The binder, a nanobody, covers a patch of tRNA pseudouridine synthase C where loops sit beside helices. The enzyme converts certain uridines in tRNA to pseudouridine.

Target sequence: MLEILYQDPWLVAVNKPAGWLVHRSWLDRDEKVVVMQTVRDQIGQHVFTAHRLDRPTSGVLLMGLSSEAGRRLAQQFRAAPHP
Starting nanobody, numbered sequentially along its chain: QVQLVESGGGSVQAGGSLRLSCAASGSTSSIIEMGWFRQAPGKEREGVAALDTDDLTTYYANSVKGRFTVSLDNAKNTVYLQMNSLKPEDTALYYCAARLLGLPSSDDPTEDLYWGQGTQVTVSA

Predicted structure:
């Protein structure tokens, strides 16, 4: 269970714990401590990455609730130069 | 939108080495994972190596651990696969793959990957 900080029809914000992955690697398919799938199961719909926090980092993570929302959010983040 | 161009494939005898390169262009700042898959004739495409572009964590298939090394040159947006101690069973078409931001929460980690054209690696006994 992850703390949901905000949700509307377009996006969800969660408090990512340290030690959690945002997404799985294609070579680590059995990892269960993954934000995207946990939030998907918690709210009952797919989520889409817009930016990342690396595994040891905690903080606010935003995800889109549709492909379009995820894409627009990702454009606004533009992969911060120095995360 | 990214384009991936592989190079460095070829033929080598068992025990030899090859280094594959994959240059990325386009929306390269959105890439979150890069690496390599391979497909031998009559088999399904399988993951070989992966690299997280943020923290540089590397992952390998068990069949290549200790023999293959994936690495990234951020300045060139290029990922490499150093293949040492090659075996005939490593013979395959090797594909560069990239994952970008906008990734859906599917259970299939290969969904929405971008692919290169493939480069052939042939290892003779």
């Amino acid at each position: 269970m992850l703390e949901i900080l905000y949700q509307d029809p377009w996006l969800v914000a969660v408090n990512k714990p340290a030690g959690w992955l945002v997404h799985r690697s294609w070579l680590d398919r059995d990892e269960k401590v993954v934000v995207m799938q946990t939030v998907r199961d918690q709210i009952g719909q797919h989520v889409f990455t817009a930016h990342r926090l690396d595994r040891p980092t905690s903080g606010v993570l935003l995800m889109g609730l549709s492909s379009e929302a995820g894409r627009r959010l990702a454009q606004q983040f533009r992969a911060a130069p120095h995360p | 939108q990214v384009q991936l161009v592989e190079s460095g494939g070829g033929s080598v005898q068992a025990g030899g080495s090859l280094r594959l390169s994959c240059a990325a262009s386009g929306s390269t700042s959105s890439i979150i994972e890069m690496g390599w898959f391979r497909q031998a004739p009559g088999k399904e495409r399988e993951g070989v190596a992966a690299l997280d572009t943020d923290d540089l964590t590397t992952y390998y298939a068990n069949s290549v651990k200790g023999r293959f090394t994936v690495s990234l040159d951020n300045a060139k947006n290029t990922v490499y696969l150093q293949m040492n101690s090659l075996k005939p069973e490593d013979t395959a078409l090797y594909y560069c793959a990239a994952r970008l931001l906008g990734l859906p929460s599917s259970d299939d980690p290969t969904e929405d990957l971008y692919w290169g054209q493939g480069t052939q690696v042939t290892v003779s006994a």

The target's patch mixes greasy, polar and positively charged residues. One loop offers His23, Arg24, Ser25 and Trp26; another runs from His46 to Arg52. The helices contribute Met36, Gln37 and Arg40, then Ala74 and Arg78. In the starting model, the binder's third CDR lies along the 46–52 loop, with its Gly102 and Leu103 hydrogen-bonded to target Thr49. Binder Phe37, Ala50 and Leu113 gather around target Trp26, and binder Asp52 forms a salt bridge with target Arg52.

Structures and outcomes alike are computed, not measured: a change in binding means that a structure prediction model rates the variant's interface differently. Each variant is built on the current lead and replaces it only if predicted to be better.

Problem: Binder Leu103, in the third CDR, touches target His23 and Thr49 and shares backbone hydrogen bonds with Thr49. Does L103F give the target a stronger partner than the starting design?

Solution: Yes, a much stronger partner, by prediction, and L103F enters the current lead. Phe103 keeps every contact of the leucine and adds target Met36. Elsewhere, binder Asp54 gains a salt bridge with target Arg52, while binder Asp107 loses one with target Arg24. A likely reason is that the larger aromatic ring fills more of the greasy space beside Met36.

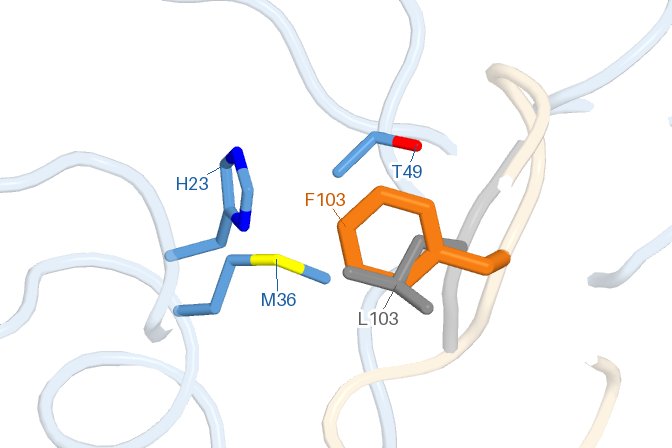
L103F in close-up, with the old side chain gray, the new one orange, and the target's His23, Met36 and Thr49 blue. Only one of the repeated predictions is pictured each time, with dashes for its possible hydrogen bonds; the text goes by what most predictions agree on, which may be fewer bonds.

Problem: Binder Glu33, in the first CDR, hydrogen-bonds to target Ser25 and to the backbone of target Trp26, and lies against both residues. Binder Asp108 only grazes target Arg29. Summarise the binding consequence of E33D/D108L.

Solution: Reduced binding is predicted, so the current lead stands. Asp33 now hydrogen-bonds to target His23 and still meets Trp26, but its contacts with Ser25 are gone. Leu108 has no lasting contact. Aspartate is shorter than glutamate, which may explain the lost reach to Ser25, though the pair cannot be separated.

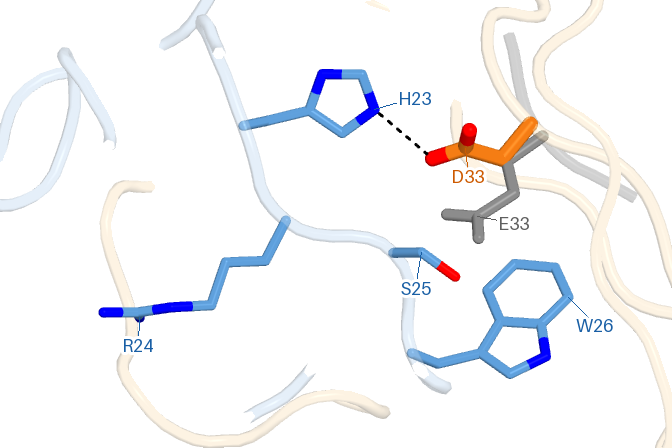
E33D in close-up, with the target's His23, Arg24, Ser25 and Trp26.

Problem: Binder Ile31, in the first CDR, makes no lasting contact with the target. What is the effect of I31P on binding?

Solution: Neutral, as modelled, and the current lead is kept. Pro31 makes no lasting contact either. Around it, binder Ala97 comes to rest on target Trp26 while binder Asp54 loses its packing against target Arg52. The side chain probably matters little because it sits off the interface.

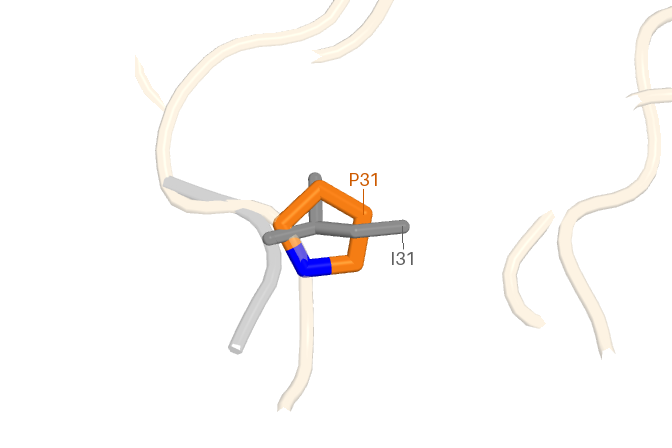
I31P in close-up, where no target residue is close enough to be drawn.

Problem: Binder Ile32 rests against target His23 and Arg52. Binder Phe103 covers target His23, Met36 and Thr49. Should one expect I32A/F103Y to leave binding intact, or change it?

Solution: Change it, for the worse, according to the prediction; the current lead is unchanged. Tyr103 keeps all the contacts of Phe103 and adds a hydrogen bond to target His23. Ala32 loses the isoleucine's packing, keeping only a backbone hydrogen bond to Arg52, and the salt bridge between binder Asp54 and target Arg52 disappears. The small alanine may leave a gap, but the pair does not show which substitution costs more.

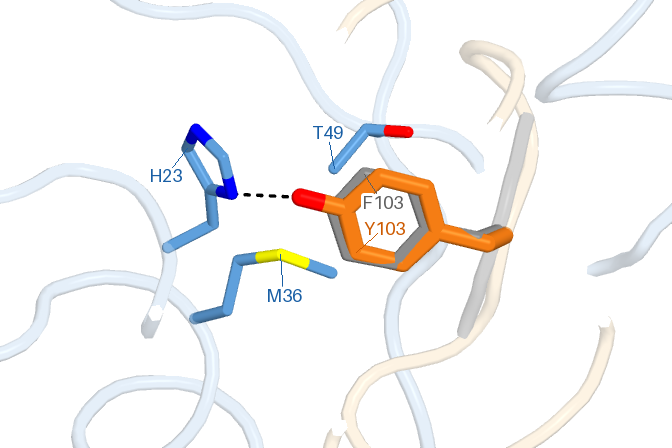
F103Y in close-up, with the target's His23, Met36 and Thr49.

Problem: Binder Leu101 sits on target Ala50 and His51. Its neighbour Gly102 has no side chain and bonds through its backbone to target Thr49. Is L101M/G102Q a stronger partner than the current lead?

Solution: No, a weaker one is predicted, and the lead is retained. Met101 spreads over target Thr49, Ala50, His51 and Arg52, and Gln102 reaches target Gly70 and Arg71. However, one of the backbone links to Thr49 is lost. The bulk added at 102 may disturb that pairing, although the two substitutions arrive together.

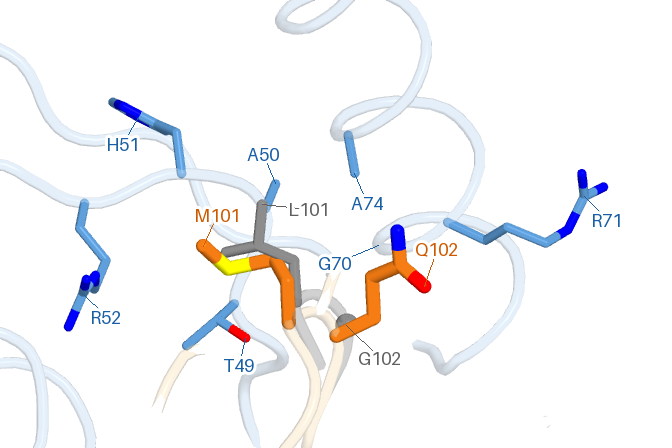
L101M/G102Q in close-up, with target residues including Thr49, Ala50, His51, Arg52, Gly70 and Arg71.

Problem: Binder Asp55, in the second CDR, has no lasting contact with the target, though its neighbour Asp54 bridges to target Arg52. Summarise the binding consequence of D55N.

Solution: Enhanced binding is predicted, and D55N joins L103F in the current lead. Asn55 just brushes the target's own Asp54. Binder Asp54 gains a salt bridge with target Arg78, and binder Leu101 also reaches Arg78. Asparagine is neutral, so the likely benefit is one less negative charge near the target's aspartate.

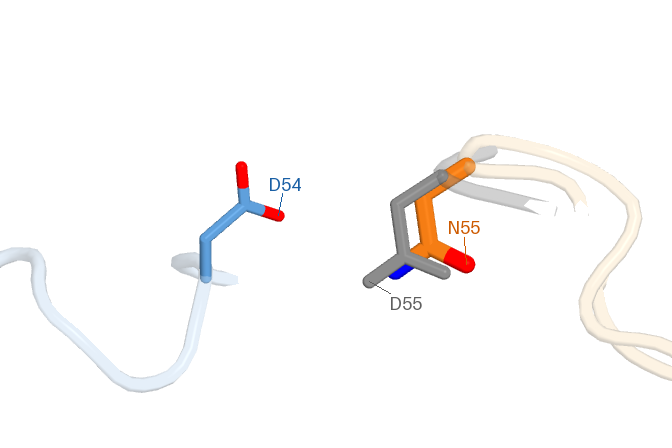
D55N in close-up, with the target's Asp54.

Problem: Binder Ile32 still rests on target His23 and Arg52, while binder Leu101 now covers target Ala50, His51, Ala74 and Arg78. What is the effect of I32V/L101G?

Solution: Negative, and strongly so in the prediction; the lead stays as it was. Val32 keeps no lasting contact, and Gly101 only skims target Thr49. The salt bridge from binder Asp54 to target Arg78 is lost too. Both substitutions remove greasy bulk, a plausible cause, but their shares cannot be told apart.

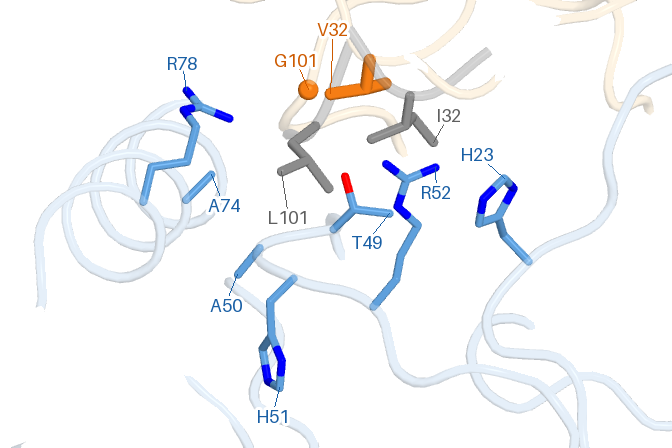
I32V/L101G in close-up, with target residues including His23, Ala50, His51, Arg52, Ala74 and Arg78.

Problem: Binder Ser105 lies against target Met36, Arg40 and Val47, and makes hydrogen bonds with Arg40, His46 and Val47. Does S105F leave binding intact, or change it?

Solution: Change it, much for the worse, in the model's estimate, so the lead is not replaced. Phe105 lies on target Met36, Gln37 and Arg40 and keeps a backbone pairing with Val47, but the hydrogen bonds to His46 and Arg40 vanish. Phenylalanine is bulky and cannot replace the serine's polar side-chain bonds, which probably explains the drop.

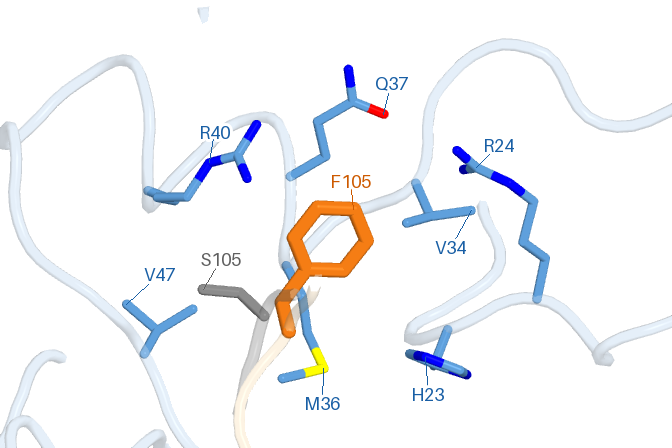
S105F in close-up, with target residues including Met36, Gln37, Arg40 and Val47.

Problem: Binder Gly102 keeps its backbone bonds to target Thr49, and binder Asp107 forms a salt bridge with target Arg40. Is G102D/D107S a stronger partner than the current lead?

Solution: No, a far weaker one is expected, and the lead holds. Asp102 keeps the Thr49 bonds and adds contact with target Arg71. Ser107 still hydrogen-bonds to Arg40, but binder Asp54 and Leu101 both lose target Arg78. Serine carries no charge, so the lost salt bridge may contribute; the share due to position 102 stays unknown.

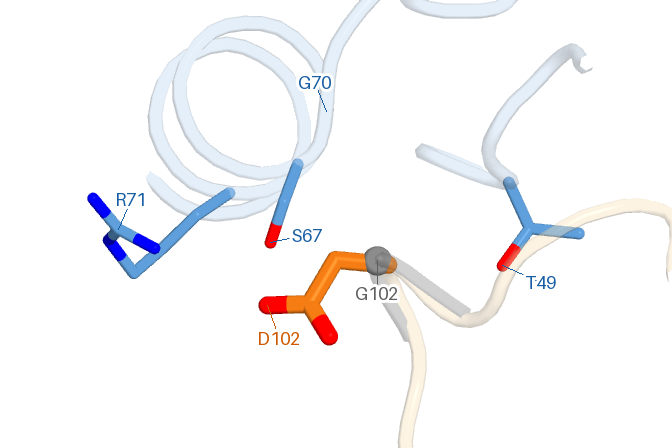
G102D in close-up, with the target's Thr49, Ser67, Gly70 and Arg71.

Problem: Binder Pro104, in the third CDR, lies against target Phe48. Summarise the binding consequence of P104E.

Solution: Unaltered binding is predicted, and the lead keeps its proline. Glu104 still covers Phe48 and adds packing and a hydrogen bond to target His46, which the backbone of binder Ser105 also reaches. The contacts do not explain why these additions bring no gain.

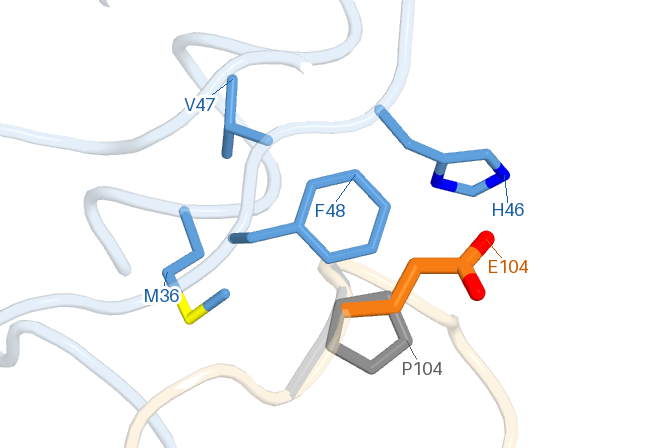
P104E in close-up, with the target's Met36, His46, Val47 and Phe48.

Problem: Binder Arg99, near the start of the third CDR, makes only light contact with target His23, Arg24 and Trp26. What is the effect of R99P?

Solution: Negative, by a large margin in the prediction, and the lead is unchanged. Pro99 has no lasting contact. Binder Asp107 gains a salt bridge with target Arg24, but binder Asp54 loses its bridge to target Arg78, and binder Leu101 lets go of target His51 and Arg78. Proline stiffens a backbone, so the loop may settle differently.

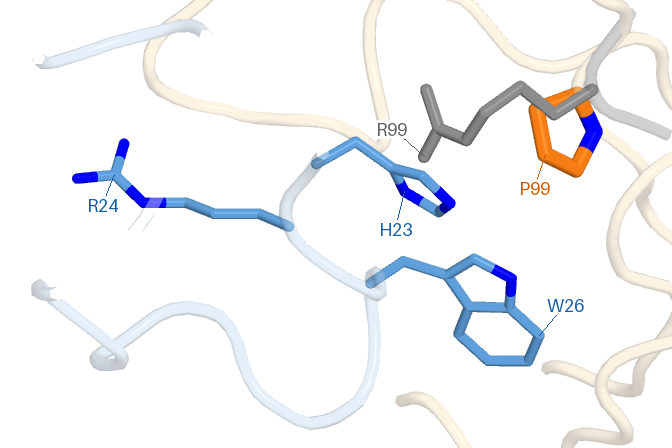
R99P in close-up, with the target's His23, Arg24 and Trp26.

Problem: Binder Ile32 rests on target His23 and Arg52. Does I32L, tried alone, leave binding intact, or change it?

Solution: Change it, greatly for the worse, as computed, so isoleucine remains in the lead. Leu32 keeps Arg52 but loses His23. Binder Asp54 and Leu101 again lose target Arg78. Leucine is as greasy as isoleucine but branches differently, so shape seems to matter here.

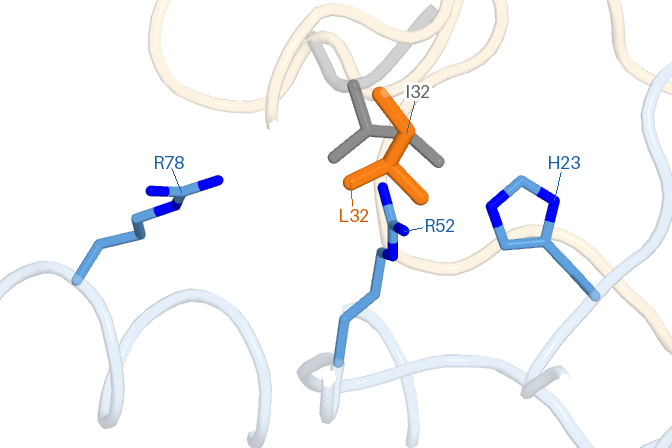
I32L in close-up, with the target's His23, Arg52 and Arg78.

Problem: Binder Arg99 touches target His23, Arg24 and Trp26 lightly. Is R99W a stronger partner than the current lead?

Solution: No, a weaker one is predicted, and the arginine stays. Trp99 lies firmly against target His23, Arg24, Ser25 and Trp26. Meanwhile binder Ile32 loses His23 and binder Leu101 loses target His51. The large ring may crowd its neighbours, offsetting its own added contact.

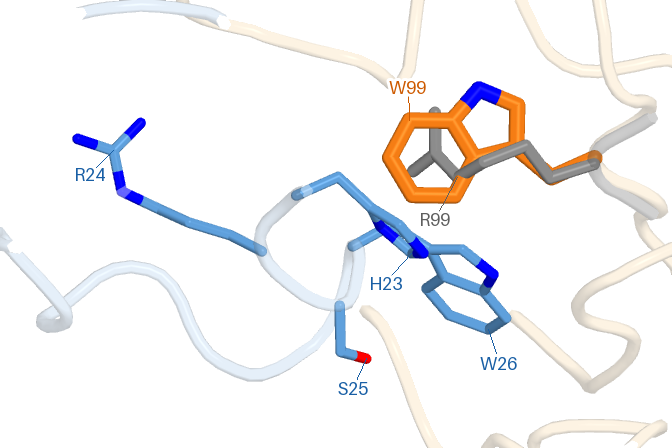
R99W in close-up, with the target's His23, Arg24, Ser25 and Trp26.

Problem: Binder Asn55 brushes target Asp54, and binder Pro104 lies on target Phe48. Summarise the binding consequence of N55D/P104R, which returns position 55 to its starting residue.

Solution: Reduced binding is predicted, and the lead keeps Asn55 and Pro104. Asp55 has no lasting contact, while Arg104 covers target His46 and Phe48. Restoring a negative charge near the target's Asp54 may hurt, but the arginine's part cannot be ruled out.

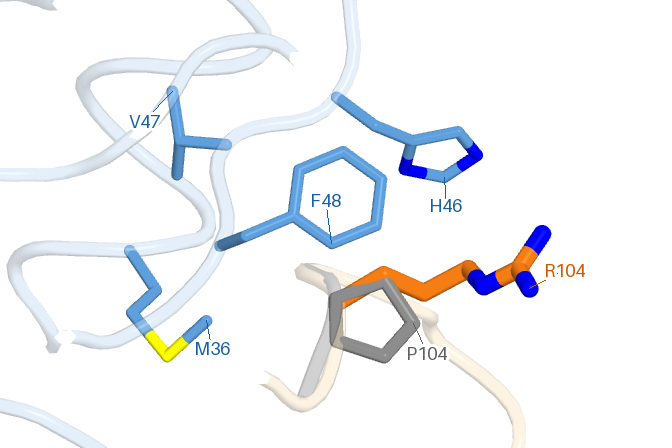
P104R in close-up, with the target's Met36, His46, Val47 and Phe48.

Problem: Binder Ser29, in the first CDR, hydrogen-bonds through its backbone to target Arg78. Binder Leu113 rests on target Trp26. What is the effect of S29Q/L113M?

Solution: Neutral, by prediction, so the lead does not change. Gln29 keeps the backbone bond and Met113 stays on Trp26. Binder Arg99 gains contacts with target Arg24 and Trp26, while binder Ile32 loses His23. Methionine is greasy like leucine, which probably lets it fill the same role.

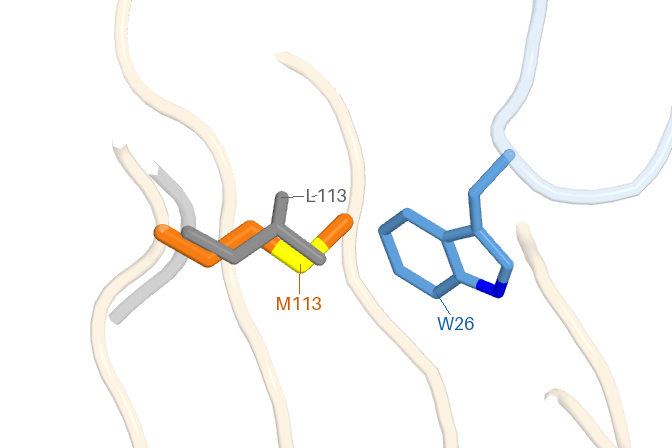
L113M in close-up, with the target's Trp26.

Problem: Binder Gly102 bonds to target Thr49 through its backbone. Does G102N, tried alone, leave binding intact, or change it?

Solution: Change it, for the worse, in the model's view, and glycine is kept. Asn102 retains the Thr49 bonds, hydrogen-bonds to the backbones of target Ser67 and Arg71, and touches Gly70. Yet binder Asp54 and Leu101 lose target Arg78. Any side chain here may push the loop away from its best position, whatever it gains locally.

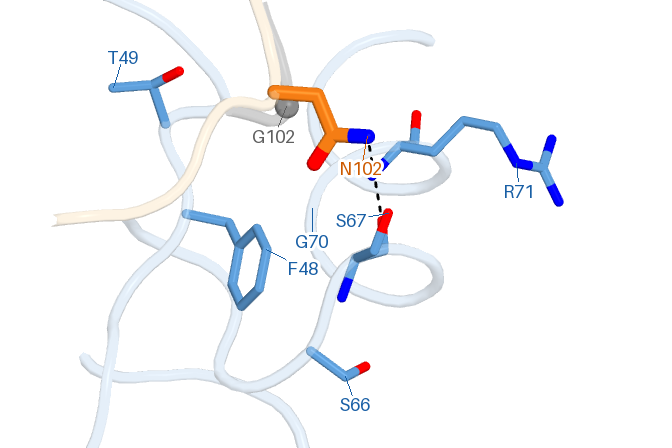
G102N in close-up, with target residues including Thr49, Ser67, Gly70 and Arg71.

Problem: Binder Gly35 and Ala97 both sit lightly near target Trp26. Is G35T/A97L a stronger partner than the current lead?

Solution: No, a weaker one is predicted, and the lead stands. Thr35 now lies against Trp26, but Leu97 has no lasting contact. Binder Glu33 loses target Ser25, and binder Ile32 loses His23. The added bulk may displace these neighbours, though the pair cannot be split.

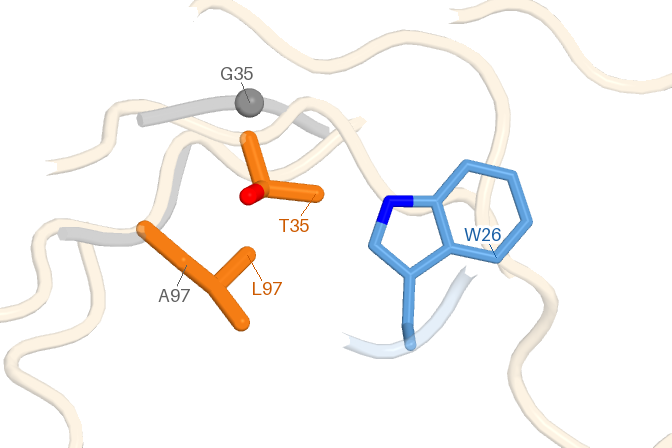
G35T/A97L in close-up, with the target's Trp26.

Problem: Binder Leu101 covers target Ala50, His51, Ala74 and Arg78. Summarise the binding consequence of L101V.

Solution: Strongly reduced binding is predicted, and leucine stays in the lead. Val101 touches target Thr49, Ala50 and Ala74 but no longer His51 or Arg78, and the salt bridge between binder Asp54 and Arg78 is lost. Valine is shorter, so it probably fails to reach as far.

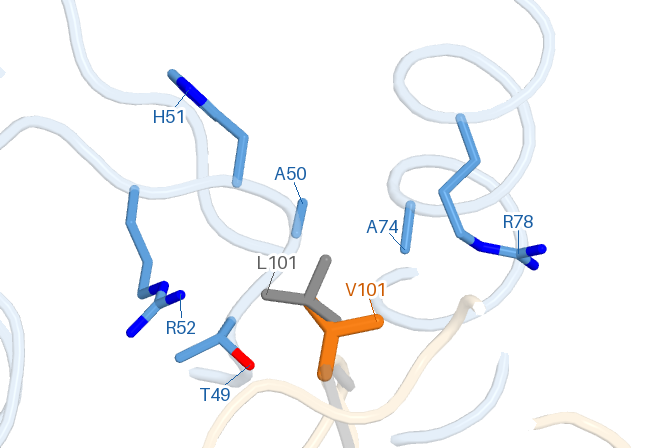
L101V in close-up, with target residues including Thr49, Ala50, His51, Ala74 and Arg78.

Problem: Binder Ser29 bonds through its backbone to target Arg78, and binder Tyr59, in the second CDR, lies on target Ser25, Leu27 and Asp28. What is the effect of S29Y/Y59M?

Solution: Positive, by prediction, and both substitutions enter the lead. Tyr29 gives up the backbone bond but rests its side chain on Arg78. Met59 keeps Leu27 and Asp28 and lets go of Ser25. Binder Pro109 also gains target Arg24. The broad tyrosine ring plausibly suits the long arginine, but the gain belongs to the pair.

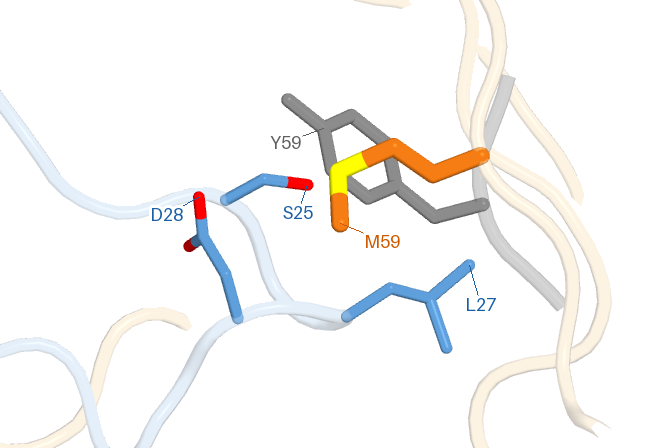
Y59M in close-up, with the target's Ser25, Leu27 and Asp28.

The last lead is the best design overall. It carries L103F, D55N and S29Y/Y59M, and is predicted to bind far better than the start.

Best design: QVQLVESGGGSVQAGGSLRLSCAASGSTYSIIEMGWFRQAPGKEREGVAALDTDNLTTMYANSVKGRFTVSLDNAKNTVYLQMNSLKPEDTALYYCAARLLGFPSSDDPTEDLYWGQGTQVTVSA

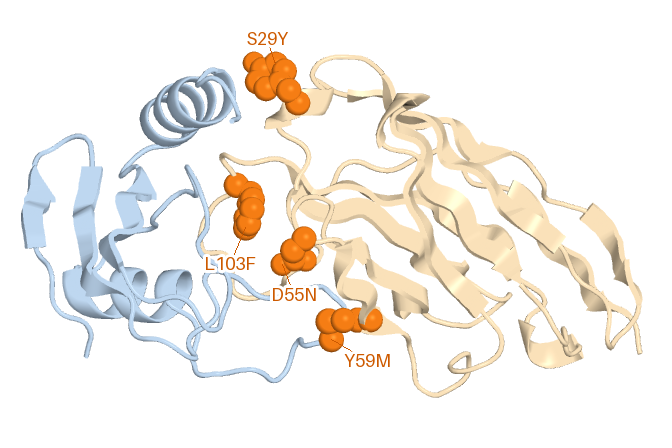
The whole complex, target pale blue and binder pale orange, with the side chains that differ from the start as orange spheres.

What does this target want from a binder? The predictions favor a third CDR held along the 46–52 loop by backbone bonds to target Thr49. Position 103 wants a large aromatic: phenylalanine clearly helps, while tyrosine is seen only beside I32A. Position 101 wants leucine, since valine alone fares far worse. Position 102 favors glycine; every replacement accompanies a loss, including asparagine alone. Position 105 wants a small polar residue such as serine, not a bulky aromatic.

In the first CDR, position 32 favors isoleucine, and even leucine is costly. Glutamate at 33 and aspartate at 107 look worth keeping, though their replacements are tested only in pairs. Arginine at 99 is preferred to proline or tryptophan. Near the target's Asp54, a neutral residue at 55 is favored over aspartate, while binder Asp54 is well placed to meet target Arg52 and Arg78. Tyrosine at 29 with methionine at 59 is promising as a pair. Positions 31 and 104 tolerate some change.

Above all, avoid judging a substitution by its own new contacts. Several variants gain contacts locally yet are predicted to bind less well, often as contacts with target Arg78 or His23 disappear elsewhere.